Designing a minibinder against nucleoside 2-deoxyribosyltransferase

The surface this binder covers is a mostly helical patch on nucleoside 2-deoxyribosyltransferase from Alphaproteobacteria. It brings together residues from near both ends of the target chain and mixes charged, aromatic and small side chains. All structures and outcomes here are computed, not measured, so experiments could tell a different story.

Target sequence: MKNRPTIYFAAPLFNDRERAFNTKVAHELERYAEVFLPQRDGELLSELIQNGMTASLAERRIFRADALAMRNSDLLVAILDGAHIDEAVAFEIGFACGLNCCCVGLQTDTRRALPSGNNPMIGQSLHRIFPELEALYDWVTCWSAEWFATNLRSTA

Starting minibinder, 63 residues: RLDLDRRNSLFGYDPDAPDDENERRVARSPHARAAGAFYAWYFAERGDRERSERYLRLALEAR

Co-folded model of the target and the binder:
Amino acid sequence: MKNRPTIYFAAPLFNDRERAFNTKVAHELERYAEVFLPQRDGELLSELIQNGMTASLAERRIFRADALAMRNSDLLVAILDGAHIDEAVAFEIGFACGLNCCCVGLQTDTRRALPSGNNPMIGQSLHRIFPELEALYDWVTCWSAEWFATNLRSTA
Amino acid sequence: RLDLDRRNSLFGYDPDAPDDENERRVARSPHARAAGAFYAWYFAERGDRERSERYLRLALEAR
Repeated sequence: MKNRPTIYFAAPLFNDRERAFNTKVAHELERYAEVFLPQRDGELLSELIQNGMTASLAERRIFRADALAMRNSDLLVAILDGAHIDEAVAFEIGFACGLNCCCVGLQTDTRRALPSGNNPMIGQSLHRIFPELEALYDWVTCWSAEWFATNLRSTA
Repeated sequence: RLDLDRRNSLFGYDPDAPDDENERRVARSPHARAAGAFYAWYFAERGDRERSERYLRLALEAR
């Protein structure tokens, strides 16, 4: 019953600041789309292991669930901020791009404002990179509206 | 309501303005295609087929 576009939220989630930021952005994006937020909607490795699953099996299960979520998404939104782009975020961008899922990034962190920009594998996989949240929100607002236009039925 | 506020601001739509004025505002918006598509859906979901059709036409003509 897909009546709304869907977004996979690709972001580092290793501390309270990252998780709080991701929650804030995901909540705003949820005004325009259904959002899969891994820290909220995904499974936790520690919990799977505590419940008796081997680490290898738990890791495989998490990967398969996240890969399915990306396969089912119309857009991937990647948080590129940090001294380095998180390695899982970089993988998710490449994976989604290979699935022909549109990918966009947010990069507010000026530490990596280089003349050459980001690594070209990452940069060329992203349709757009936004320097601030309001630009991302405006773009997603338009993107979501155009998704509905693509899915309007003709009555002819 | 809150979901509509950003879209109205971005697309130039004023809920207190007459329909014909809003159609002109949307048509002149730098986001005319997106705006027209959204209001076409919005009014269709609410049973206003005539406004929905007019906004859909605006969106298609913006391309």

Each step makes a replacement in the binder and compares the result with the running best, which at first is the starting design.

1. What does A37V, in the binder's third helix, do? Prediction: it ranks worse than the starting design. Valine is bulkier than alanine and generally less suited to a helix, which may contribute. Neither design is placed reliably on the target, so contacts cannot explain the result, and Ala37 stays.

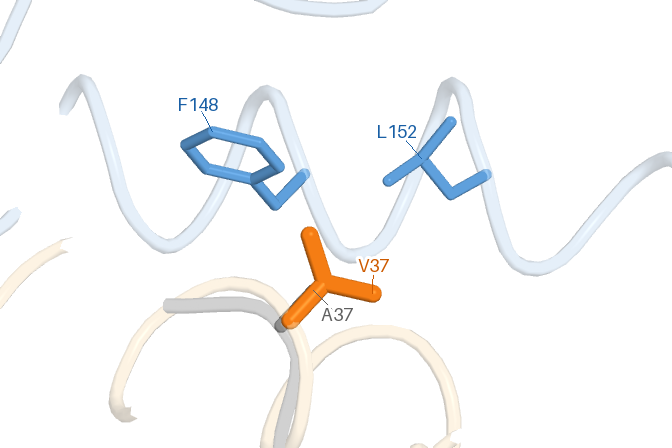
A37V with the old binder laid onto the new pose, showing the old side chain in gray, the new one in orange and target Phe148 and Leu152 in blue. Each close-up shows one of several predicted models, with close polar atoms joined by dashes; the description keeps to bonds found in a majority of the models.

2. How does H31I, in a binder loop, fare? Prediction: it comes out behind. A polar ring gives way to a branched hydrocarbon, but the binder's position is uncertain before and after, and no particular interaction can be blamed. His31 is kept.

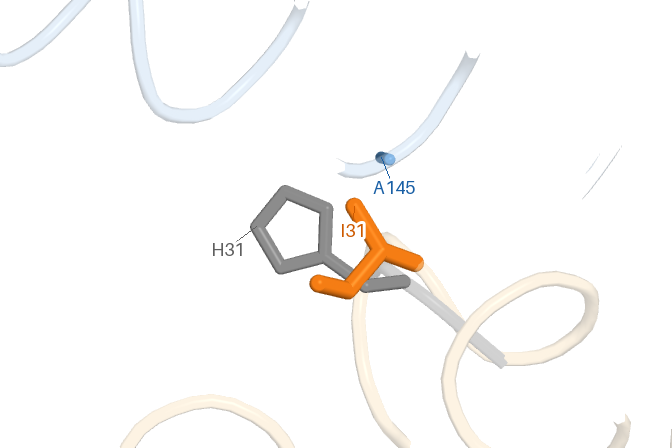
H31I near target Ala145, with the old binder laid onto the new pose.

3. What follows from R6Q in the binder's first helix? Prediction: binding is expected to be weaker. Glutamine can still form hydrogen bonds but lacks arginine's positive charge. Without a dependable model of either complex, the importance of that charge is only a guess. The replacement is dropped.

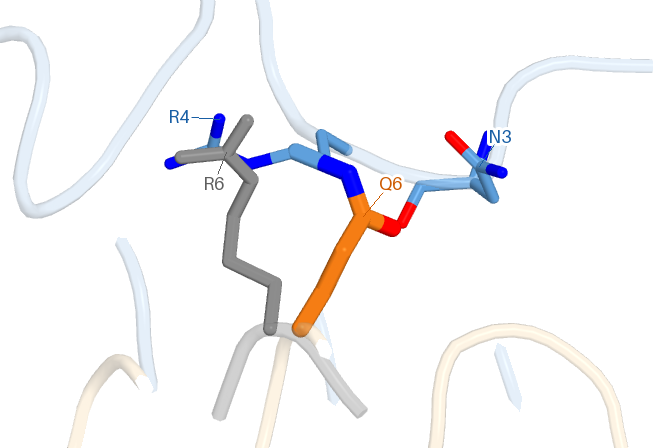
R6Q near target Asn3 and Arg4, with the old binder overlaid on the new pose.

4. Does L10F, further along that helix, change the ranking? Prediction: it ranks worse. The side chain stays hydrophobic while becoming larger and aromatic. The binder still has no settled position from which to read a cause, and Leu10 remains.

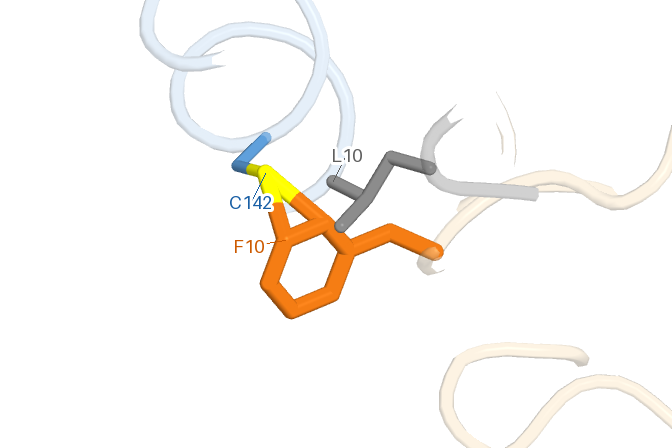
L10F beside target Cys142, with the old binder laid onto the new pose.

5. What about R6N, in the first helix? Prediction: it is disfavored by the calculation. Asparagine, like glutamine, is a neutral amide, so the two results hint that arginine's charge or reach matters. No trustworthy contacts are available to support this, and the starting design remains the running best.

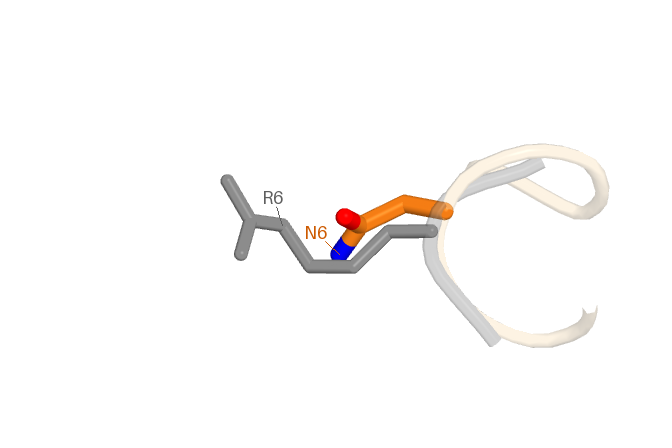
R6N with the old binder laid onto the new pose and no target residue near enough to draw.

6. What is the effect of L56Y, in the binder's fourth helix? Prediction: it ranks better and becomes the running best. The binder, previously hard to place, now takes a defined position with Tyr56 resting against target Leu152. A tyrosine ring offers a broad face to a leucine while its hydroxyl tolerates water, which plausibly suits the edge of an interface.

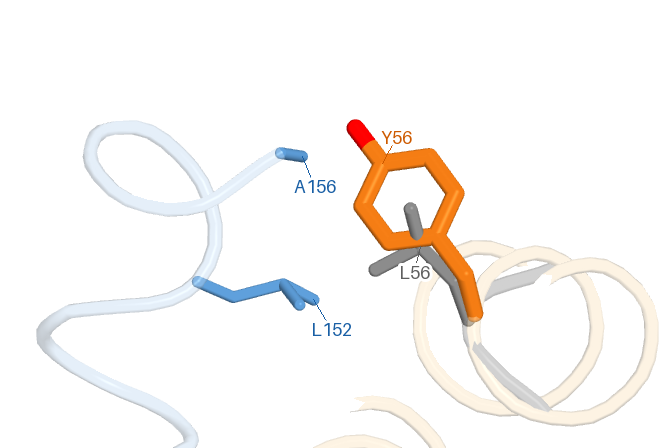
L56Y with target Leu152 and Ala156, the old binder overlaid on the new pose.

7. How does W41F, in the third helix, compare? Prediction: it comes out far behind. In the running best, binder Trp41 lies against target Arg4 and Phe148; with phenylalanine, the binder's placement becomes uncertain again. The larger tryptophan ring system probably supplies surface that a single ring cannot, so Trp41 is retained.

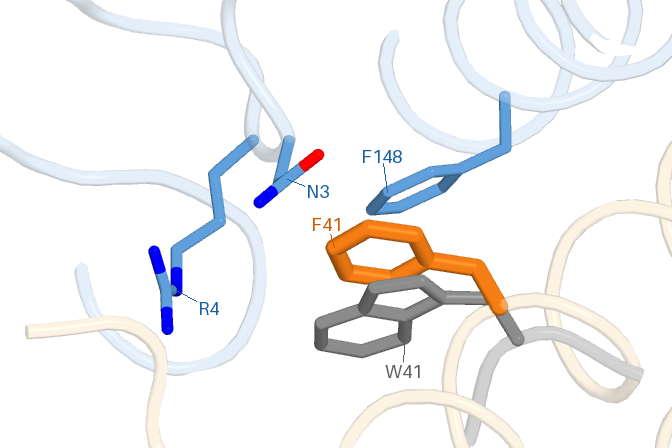
W41F with target Asn3, Arg4 and Phe148.

8. What happens with D3G, in the loop before the binder's first helix? Prediction: modelled binding is much weaker. Binder Asp3 has no lasting contact with the target at this stage, yet the glycine variant cannot be placed reliably. The contacts do not explain this, although added flexibility in an unanchored loop is one possibility. The running best is unchanged.

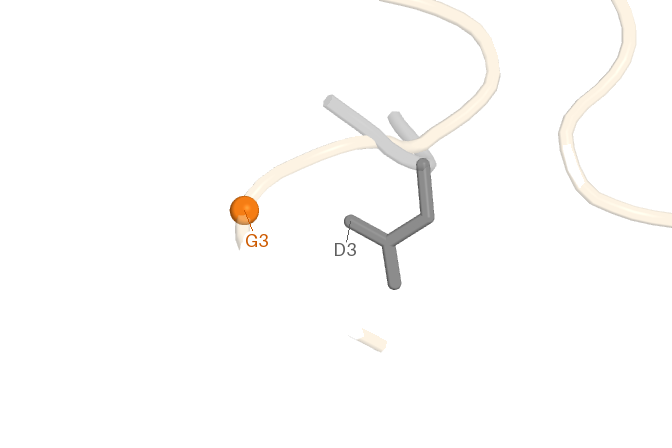
D3G with the variant laid onto the earlier design's pose and no target residue close enough to draw.

9. How does the third helix respond to A37Y? Prediction: the design ranks far worse. Binder Ala37 sits against target Phe148 and Ala149, and with tyrosine there is no longer a well-defined complex. Since valine also fell behind here, the position likely has room for only a small side chain. Ala37 stays.

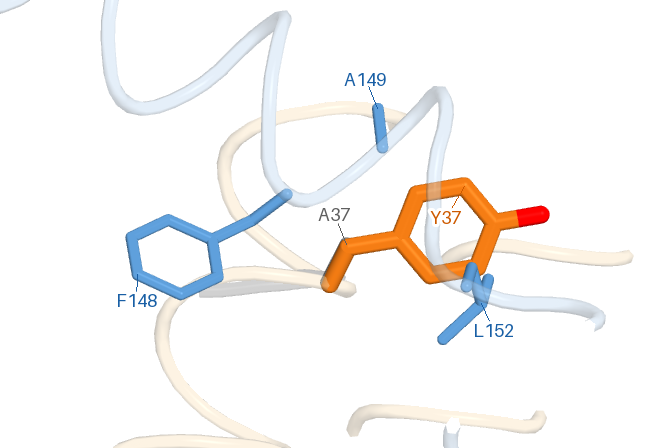
A37Y near target Phe148, Ala149 and Leu152, with the variant laid onto the earlier design's pose.

10. What does R7Y do in the first helix? Prediction: it ranks far better and is carried forward. Binder Arg7 donates a hydrogen bond to the backbone of target Arg31 and touches target Tyr32 and Thr141. Tyr7 gives up that bond, still meets Tyr32 and Thr141, reaches target Ala145 and hydrogen-bonds to target Ser144. A rigid ring with a polar tip appears to fit this partly nonpolar surface well. Shifts elsewhere may contribute: binder Leu2 meets target Phe148, and binder Arg6 leaves target Tyr137 to lie against Tyr32 and hydrogen-bond with it. Binder Ala34 and Ala37 lose touch with target Ala145 and Ala149, respectively.

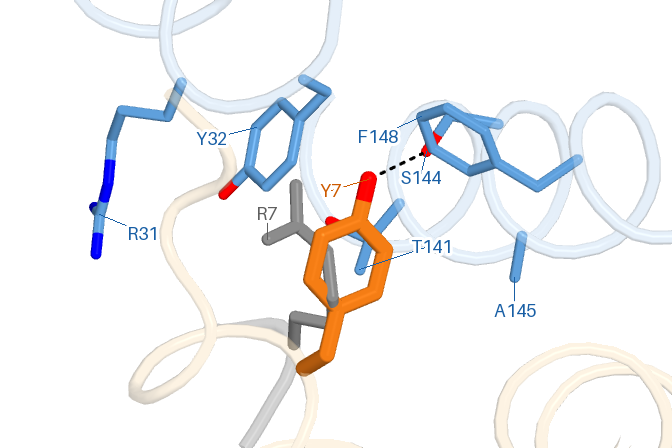
R7Y among target Arg31, Tyr32, Thr141, Ser144, Ala145 and Phe148.

11. Where does H31K, in the loop before the third helix, leave the design? Prediction: the computed effect is strongly negative. Binder His31 and its lysine replacement both touch target Cys142, so the contacts do not account for the drop. With isoleucine also behind, something about histidine's compact polar ring may matter, and His31 is kept.

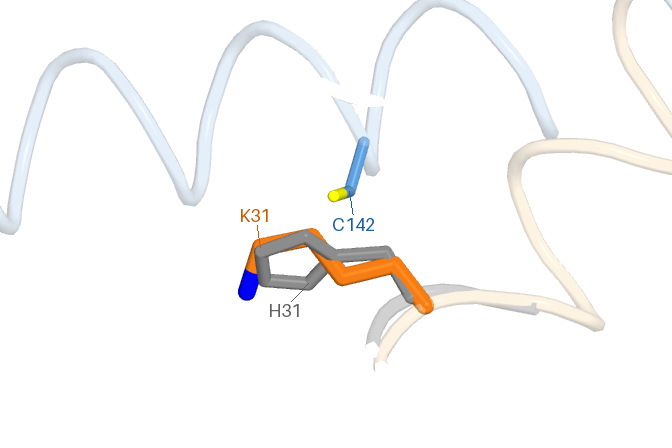
H31K beside target Cys142.

12. What does D3G do now that the binder carries Tyr7? Prediction: it comes out ahead and joins the running best. Binder Asp3 now leans on target Arg31, forming a salt bridge and a hydrogen bond between their backbones. Gly3 keeps only the backbone bond, while binder Asp5 takes over the salt bridge and binder Arg6 loses its hydrogen bond to target Tyr32. Glycine may let the loop hold its backbone contact with less strain. That contact is absent in step 8, which could explain why the same replacement has opposite outcomes.

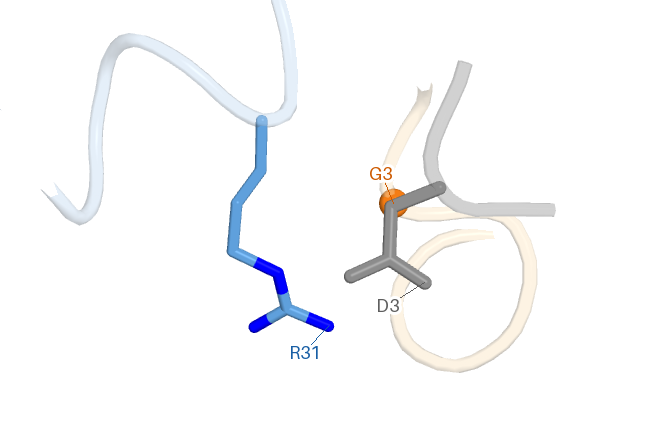
D3G beside target Arg31.

13. How does R6V, in the first helix, fare? Prediction: it is disfavored by the calculation. Binder Arg6 rests on target Tyr32 and forms salt bridges with target Glu134 and Asp138. Valine touches target Arg31 and Tyr32 but cannot pair with the acids. Every neutral replacement tried here ranks worse, consistent with a preference for a long, positive side chain. Arg6 remains.

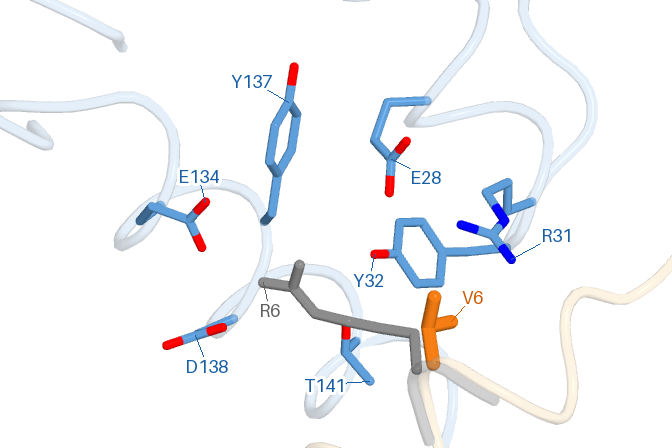
R6V with target Glu28, Arg31, Tyr32, Glu134, Tyr137, Asp138 and Thr141.

14. What comes of D5A, also in the first helix? Prediction: computed binding is weaker. Binder Asp5 pairs with the charge of target Arg31, whereas alanine makes no persistent contact. Binder Leu2 also parts from target Phe148, and binder Tyr7 from target Ala145. Binder Arg6 gains a salt bridge to target Glu28, a hydrogen bond to target Tyr32 and contact with target Tyr137, but these apparently do not make up for the losses. Asp5 is retained.

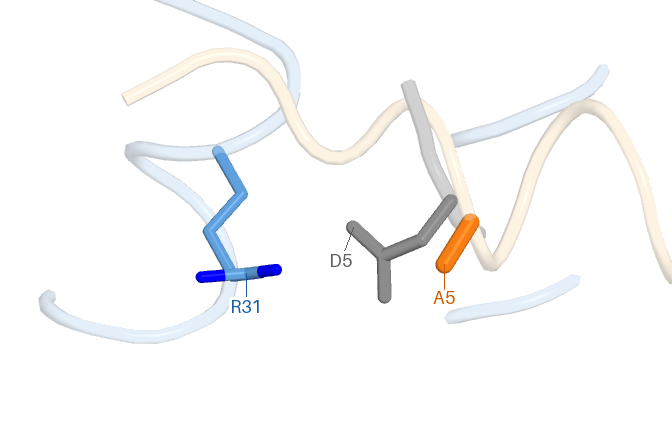
D5A beside target Arg31.

15. What is the result of G3R in the binder's opening loop? Prediction: it ranks far worse. The backbone hydrogen bond from binder Gly3 to target Arg31 disappears, and the new arginine brings its positive charge close to that of Arg31. Repulsion and the lost bond probably outweigh a regained hydrogen bond from binder Arg6 to target Tyr32 and a new contact between binder Trp41 and target Leu152. Gly3 stays.

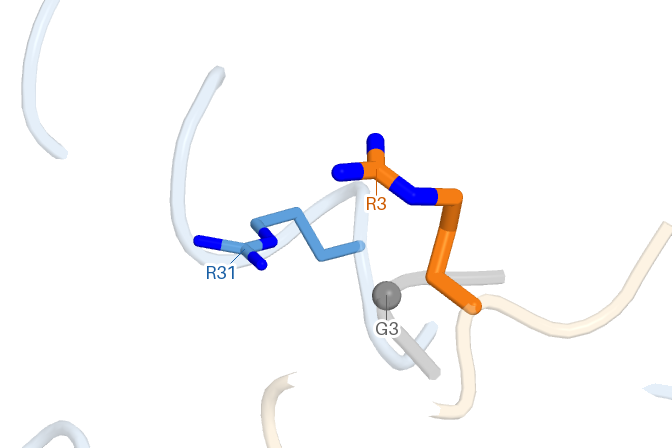
G3R beside target Arg31.

16. How does Y7I, in the first helix, compare? Prediction: it comes out far behind, and Tyr7 is kept. Isoleucine still touches target Tyr32 but loses target Thr141 and Ala145 and the hydrogen bond to target Ser144. Binder Leu2 also leaves target Phe148. Binder Ala37 regains target Ala149 and binder Tyr56 hydrogen-bonds to target Arg153, seemingly too little in return. Hydrophobicity alone appears insufficient here: both isoleucine and arginine lack tyrosine's combination of ring and hydroxyl.

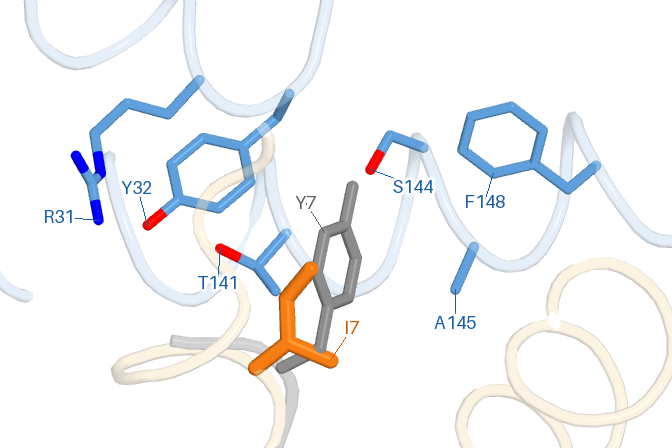
Y7I among target Arg31, Tyr32, Thr141, Ser144, Ala145 and Phe148.

The overall best is the design from step 12, D3G+R7Y+L56Y. It ranks far better than the start, and its interface is predicted with confidence.

Final sequence: RLGLDRYNSLFGYDPDAPDDENERRVARSPHARAAGAFYAWYFAERGDRERSERYYRLALEAR

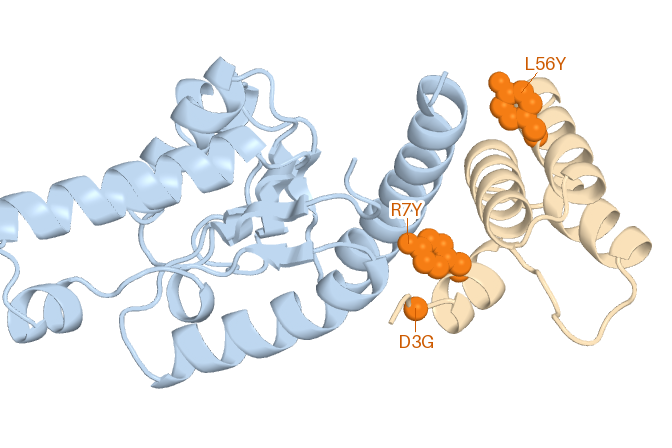
The whole final complex, with the target pale blue, the binder pale orange and the side chains that differ from the start as orange spheres.

Against this target, the predictions favor a binder whose first helix presents an aromatic ring with a polar tip at position 7, lying across target Tyr32, Thr141 and Ala145 and bonding to Ser144. Beside it they favor complementary charges: a long, positive side chain at binder position 6 for target Glu134 and Asp138, and an acid at position 5 for target Arg31. Glycine is favored at position 3 once Tyr7 is present and the loop's backbone pairs with that of target Arg31.

At the other end of the patch, large aromatics are favored, with binder Trp41 on target Phe148 and binder Tyr56 ending up against target Arg153. The modelled interface also includes nonpolar contacts from binder Leu2, Leu10, Phe11, Ala34, Phe38 and Ala44, and a salt bridge from binder Arg33 to target Glu146. Of these, only Leu10 was varied, and it ranks above phenylalanine in the starting design.

The calculation disfavors a positive charge at binder position 3, neutral side chains at 5 or 6, isoleucine at 7, isoleucine or lysine in place of His31, added bulk at 37 and a smaller ring at 41.